Interviewer: The problem here is to cover a largely helical surface where greasy side chains lie beside polar ones, without burying polar groups that have no partner. The target is an Hpt domain-containing protein from Hyphomicrobiales, possibly one domain of it, and the binder is a nanobody, numbered sequentially along its chain.

The target sequence is: MASAAVLEIEDHMNPHAVQPQASGRPVDLVHLSRFTLGDDKLQREVLQLFRVQANLFLERLESAGDVTKWHEAAHTIKGSARGIGAWSVAKAAEGAEQLNGPASQRAAEALDALRSAVCDATKYIDRLLAEH

The starting nanobody is: QVQLVESGGGLVQPGGRLRLSCAASGFTFSSNNMQWYRQSPGTERELVAAISSDGSKTDYGDSVKGRFTISRDNAKTTVYLEMNSLKPEDTATYYCSAFILVQIYWGRGTQVTVSS

Computed backbone of the complex, before any changes:
Amino acid sequence: MASAAVLEIEDHMNPHAVQPQASGRPVDLVHLSRFTLGDDKLQREVLQLFRVQANLFLERLESAGDVTKWHEAAHTIKGSARGIGAWSVAKAAEGAEQLNGPASQRAAEALDALRSAVCDATKYIDRLLAEH
Amino acid sequence: QVQLVESGGGLVQPGGRLRLSCAASGFTFSSNNMQWYRQSPGTERELVAAISSDGSKTDYGDSVKGRFTISRDNAKTTVYLEMNSLKPEDTATYYCSAFILVQIYWGRGTQVTVSS
Repeated sequence: MASAAVLEIEDHMNPHAVQPQASGRPVDLVHLSRFTLGDDKLQREVLQLFRVQANLFLERLESAGDVTKWHEAAHTIKGSARGIGAWSVAKAAEGAEQLNGPASQRAAEALDALRSAVCDATKYIDRLLAEH
Repeated sequence: QVQLVESGGGLVQPGGRLRLSCAASGFTFSSNNMQWYRQSPGTERELVAAISSDGSKTDYGDSVKGRFTISRDNAKTTVYLEMNSLKPEDTATYYCSAFILVQIYWGRGTQVTVSS
């Protein structure tokens, strides 16, 4: 409840920022279909781009030298994840975004949570792309 | 630089109609699907309508099906939302959006108020 209220206050870009992710599906494909309009080729392309971009900005977050670069990387991951329906990635990215940069006491923990969420989403995407 | 500028909002009576426009620039408009979202105070932003890059496919939120029509003019790089049979519950800030690569871009929004 507390995390849901916080997400609702700050989320102007995602109409469904708080979704239960207990189903074991790292990407909400029903949500994504609202942007792709049933175009399977576009959906596959967007999923491939998310995989690449999420890993790129995770690396930028890991190497961020100041608060500004840290926030920019976390913010970008959060926005991309919310766009495709990777709700767990978005939540972990928001957690990192709320910190005061890489020197924050909790930076390593936030980075580990985000890395784990991106890994789960990436493995799921890889399975989807391999199936057709 | 991506820019999305909404216009056409205003105050209207129940049963009335409005037409929203979204002027887009800074990206290849004709290659991208476009959407309208809305948000009322105290609620999450919700999908209103979506349209494919060539205009051949559309989708609508359940609460607006049959009343709202999304369209686009690729030559003018503009997406439209025709809103008919407006109800007080349609009162919201309406946002134009584009999902380019894996980023969602939003306009500043235009207010629609349906007074009863």

How do they meet?

Designer: All structures and binding effects here are computed, so they may be mistaken. The binder's CDR1 and framework gather around target F35, CDR2 faces R34 and L37, and CDR3 reaches across a patch that includes V46, L49 and S80.

Interviewer: Classify the predicted effect of Q35V+L101N on affinity: enhancing, neutral or detrimental?

Designer: Detrimental. Binder Q35, in CDR1, rests against target F35, and L101, in CDR3, grazes V46 and L49. Valine shortens the reach toward the ring, and asparagine puts an amide beside greasy residues. Either could hurt, but this design has no reliable pose, so its contacts are unknown.

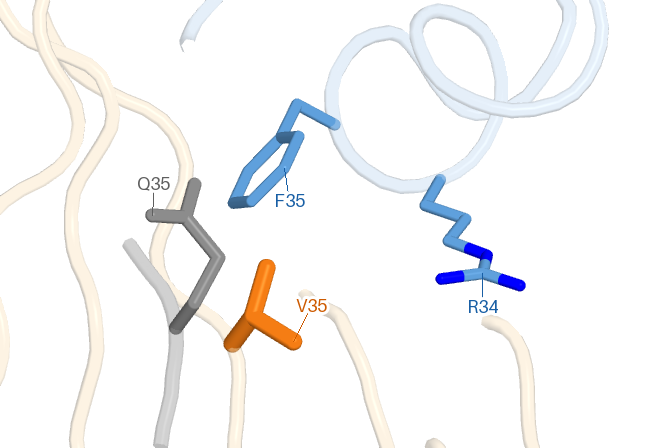
Q35V is shown near target R34 and F35, with the old side chain gray, the new one orange and target residues blue. Each close-up shows one of several predicted models, with close polar atoms joined by dashes; the text follows the consensus of the predictions, so the two can differ.

Interviewer: How is K57R+V102P predicted to fare against the running best, still the starting design?

Designer: It fares worse. Binder K57, in CDR2, lies against target L37, while V102, in CDR3, nestles among V46, L49, F50, Q53 and S80. Arginine keeps the charge, whereas proline restricts the backbone and removes its NH. I suspect the proline, though no dependable pose emerges.

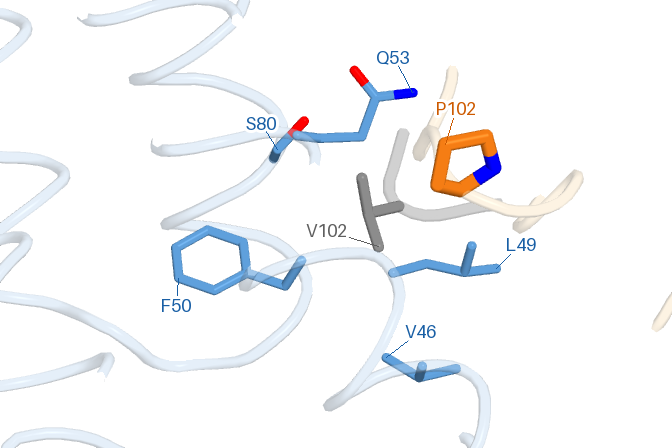
V102P is shown with target V46, L49, F50, Q53 and S80.

Interviewer: With N33Y+S52D, would you expect a stronger or weaker binder?

Designer: Weaker. Binder N33, in CDR1, hydrogen-bonds to the backbone of target F35, and tyrosine is unlikely to reproduce that geometry. S52D adds a charge where CDR2 brushes L37. The placement becomes uncertain, and the effects cannot be separated.

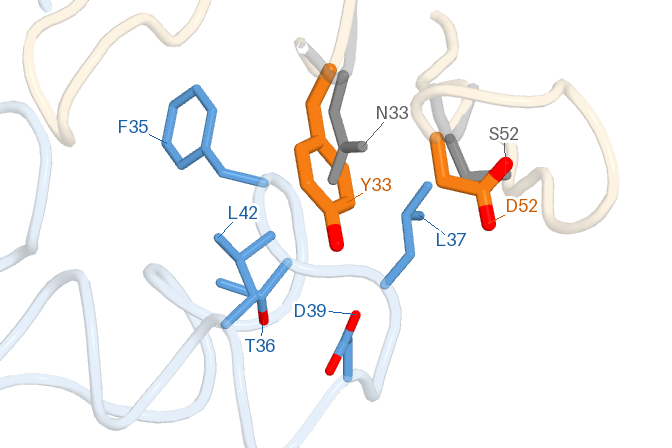
N33Y+S52D is overlaid on the earlier pose, near target F35, T36 and L37.

Interviewer: If I51R+V102E were the only difference from the running best, would predicted binding remain the same?

Designer: No, it would decrease. Binder I51, in CDR2, only skims target L37, but isoleucine here usually supports the nanobody's core, which arginine could disturb. Glutamate at 102 would bring a charge near V46, L49 and F50, where shedding water is costly. Both are inferences, without a trustworthy pose.

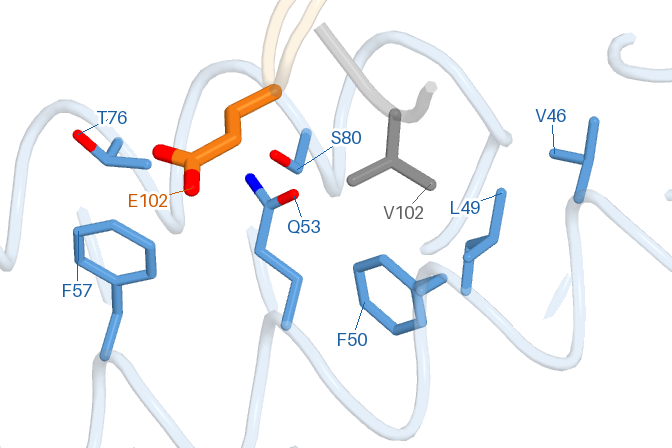
V102E is overlaid on the earlier pose, among target V46, L49, F50, Q53 and S80.

Interviewer: What is the predicted binding consequence of I51M+F99Y?

Designer: Decline. Binder F99, in CDR3, sits against target L32, F35, V46 and G83. Tyrosine adds a hydroxyl that may find neither room nor a partner there. The binding mode is unresolved, however, and the methionine at 51 may contribute.

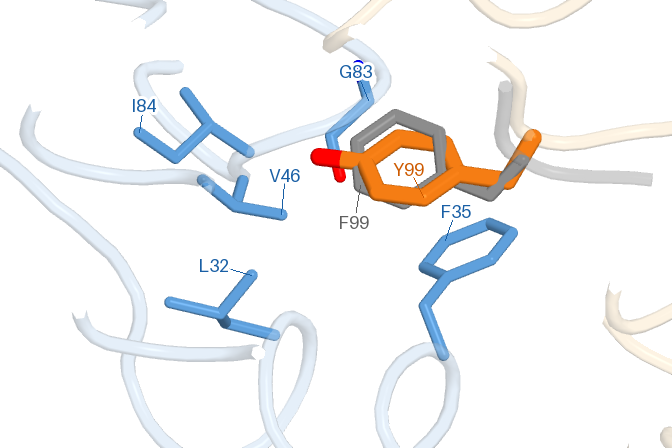
F99Y is shown with target L32, F35, V46 and G83.

Interviewer: How would you classify the predicted effect of Q35L+T58L?

Designer: Detrimental. Leucine might seem a good neighbor for target F35, but it branches differently from binder Q35 and lacks the amide. T58, in CDR2, has only a glancing contact with L37. With no settled pose, the contacts do not explain the loss.

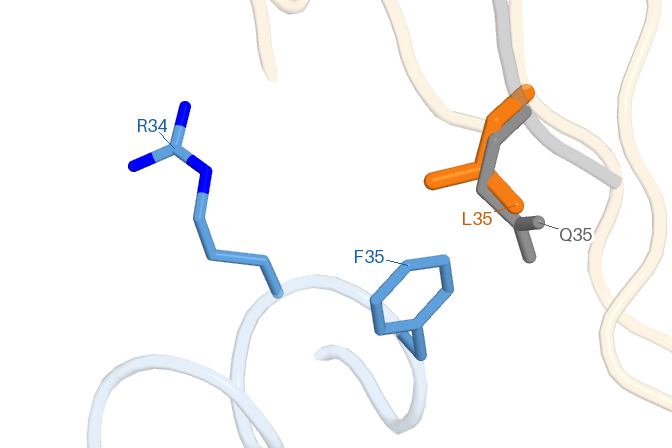
Q35L is shown beside target R34 and F35.

Interviewer: How does D59L+V102A compare with the running best?

Designer: It is predicted to fare worse. Binder D59, in CDR2, forms a salt bridge with target R34, which leucine cannot make. Alanine at 102 offers less surface to V46, L49 and F50. Either loss could matter, and the modelled arrangement is too uncertain to say which.

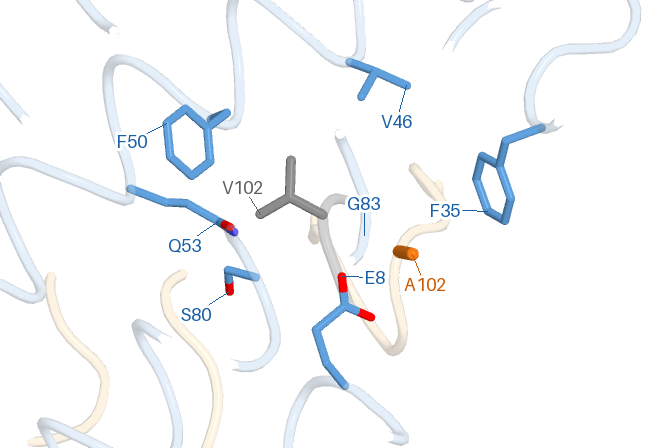
V102A is shown near target V46, F50, Q53 and S80.

Interviewer: Would N33G+V102Y make a stronger or weaker binder?

Designer: Weaker, by prediction. Glycine removes the side chain at binder 33, presumably with its hydrogen bond to target F35. Tyrosine at 102 may be too bulky for the space between L49 and S80, although there is no firm pose to confirm a clash.

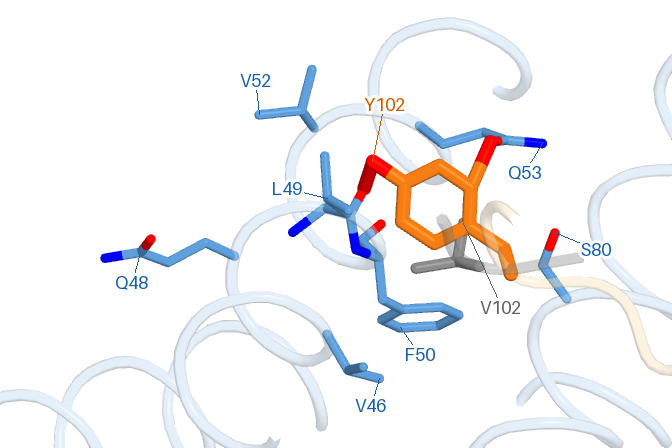
V102Y is shown with target V46, L49, F50, Q53 and S80.

Interviewer: Would predicted binding stay the same with F99S+I104V?

Designer: No, it would decrease. Serine cannot fill the space that binder F99 occupies beside target L32, F35 and V46. Valine also trims I104, the CDR3 residue lying over G83. Lost nonpolar packing is a plausible cause, but the binder's position is left in doubt.

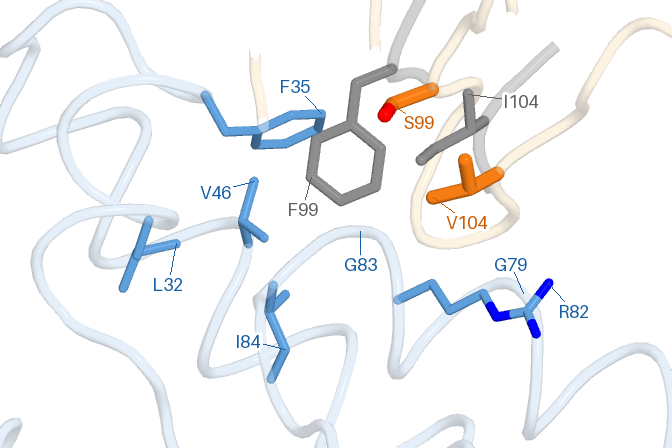
F99S+I104V is shown near target L32, F35, V46 and G83.

Interviewer: Give me a verdict on the predicted consequence of V102L+Q103F.

Designer: Improvement. This becomes the running best. Binder L102 keeps valine's neighbors, target V46, L49, F50, Q53 and S80, with a slightly larger side chain. Next along CDR3, Q103's hydrogen bond to S80 gives way to F103 packing on G79 and S80. Glycine leaves the helix backbone exposed, which may suit a flat ring. Binder N33 also gains contact with L37. Neither mutation can be credited alone.

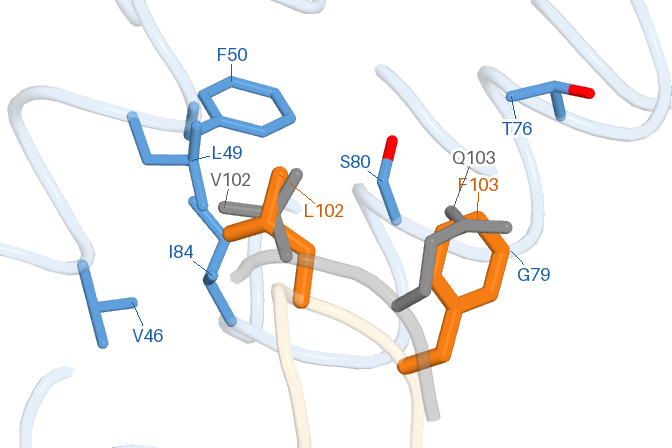
V102L+Q103F is shown with target V46, L49, F50, G79 and S80.

Interviewer: Is I51M+L102P predicted to be enhancing, neutral or detrimental?

Designer: Strongly detrimental, with no credible pose. Proline replaces the leucine that fits against target V46, L49 and F50, and may distort CDR3. Methionine again alters binder 51, at the fringe of L37. Each has now appeared in another unfavorable pair, but never alone.

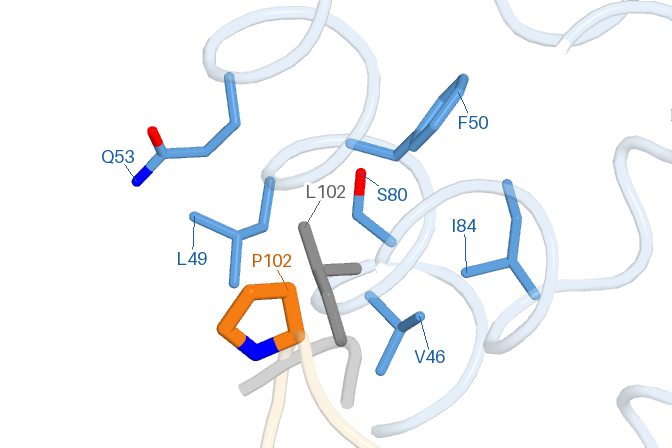
L102P is overlaid on the earlier pose, near target V46, L49, F50 and S80.

Interviewer: How is F99M+L101K expected to fare against the running best?

Designer: It fares far better, and both mutations are carried forward. Binder M99 touches target L32, F35, V46 and G83, as phenylalanine does. K101 takes over leucine's contact with L49, probably through its hydrocarbon stem, leaving the charge in water. The pose shifts, and binder F103 trades S80 for T76. Flexible methionine may let the loop settle better, but such similar contacts hardly explain so large a gain.

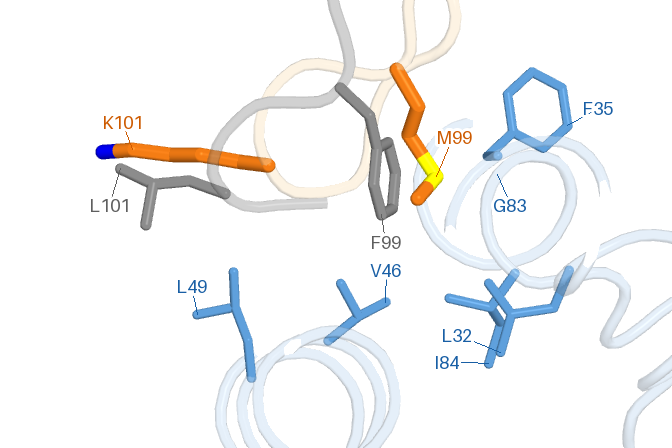
F99M+L101K is shown with target L32, F35, V46, L49 and G83.

Interviewer: Would you call S31K+L102Q a stronger or weaker binder?

Designer: Stronger, as modelled, so it is the new running best. Binder 31, in CDR1, makes no lasting target contact as serine or lysine. Q102 gives up leucine's packing on target V46, L49 and F50, stays against S80, and hydrogen-bonds to Q53 and S80. A neutral amide can both donate and accept, which may suit this polar rim better than glutamate's charge. The pose shifts again: binder F103 returns from T76 to S80, and framework R45 meets M13. The contacts point to Q102, though K31 could help indirectly.

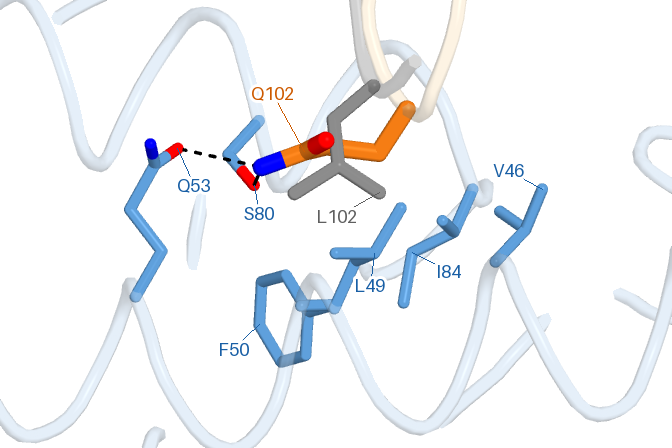
L102Q is shown with target V46, L49, F50, Q53 and S80.

Interviewer: If N33W+F103N were the only change, would predicted binding hold steady?

Designer: No, it would fall sharply. Tryptophan puts a large ring where binder N33 bonds to target F35's backbone and touches L37. Asparagine at 103 removes the ring covering G79 and S80. Separate parts of the interface are probably disturbed at once, and no convincing pose remains.

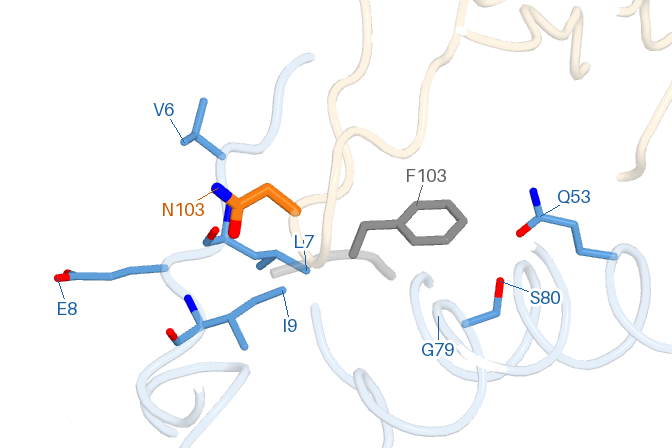
F103N is shown near target Q53, G79 and S80.

Interviewer: What is the predicted consequence of A50P+S52R?

Designer: Decline, and a large one. In CDR2, P50 still touches target L37 as alanine does, and R52, like serine, only grazes it. But the binder shifts. N33 loses its bond to F35 and its contact with L37, and framework Y37 leaves F35 for H31. New contacts, including a salt bridge from binder D62 to target R34, apparently cannot compensate. A mutation can keep its own contacts while others are lost nearby.

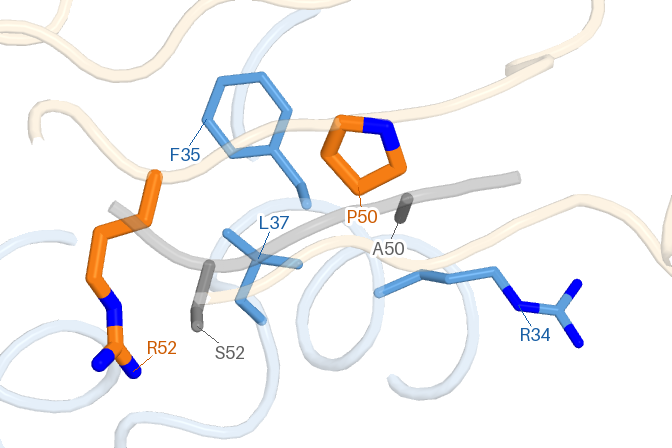
A50P+S52R is shown with target R34, F35 and L37.

Interviewer: How do you classify the predicted effect of N33G+K101P?

Designer: Strongly detrimental. Glycine strips away the binder side chain that meets target F35 and L37. Proline replaces the lysine resting on L49 and constrains CDR3. Both are plausible causes, and the pose is too uncertain to distinguish them.

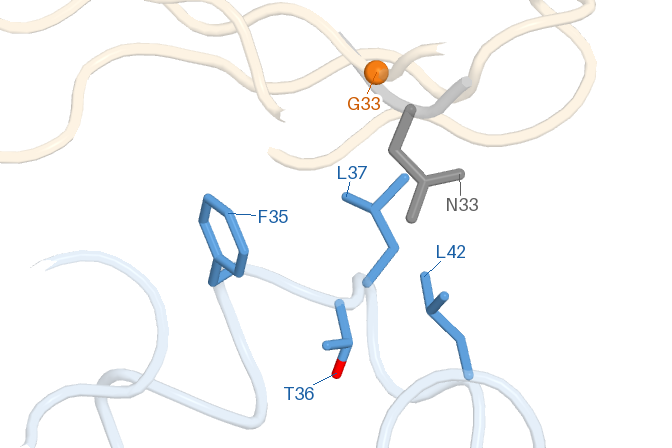
N33G is shown near target F35, T36 and L37.

Interviewer: Which design is best overall?

Designer: The one carrying S31K+F99M+L101K+V102Q+Q103F. It is predicted to bind far better than the start, with a confidently modelled interface.

Its sequence is: QVQLVESGGGLVQPGGRLRLSCAASGFTFSKNNMQWYRQSPGTERELVAAISSDGSKTDYGDSVKGRFTISRDNAKTTVYLEMNSLKPEDTATYYCSAMIKQFIYWGRGTQVTVSS

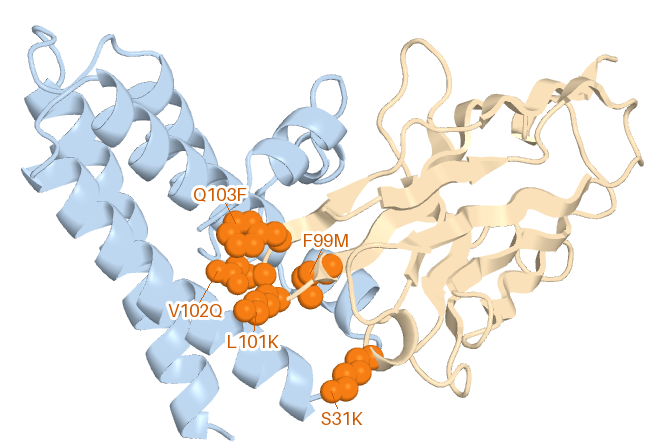
The whole final complex shows the target in pale blue, the binder in pale orange and the side chains that differ from the start as orange spheres.

Interviewer: What does this target want from a binder?

Designer: The predictions favor enclosing target F35, with binder Q35, Y37, M99 and I104 against it and a small amide, N33, bonding to its backbone. Target L37 is held by N33, A50 and K57, which also bonds to its backbone.

In CDR3, they favor a flexible nonpolar side chain at 99, a long one at 101 to lie on target L49, and an aromatic ring at 103 over G79 and S80. Position 102 accommodates valine or leucine, but the best design has glutamine bonding to Q53 and S80.

They disfavor designs that replace N33 or Q35, put proline at 50, 101 or 102, place tyrosine or serine at 99, or make 102 tiny, aromatic or acidic. Every mutation comes paired with another, so these are patterns, and no single residue's contribution is established.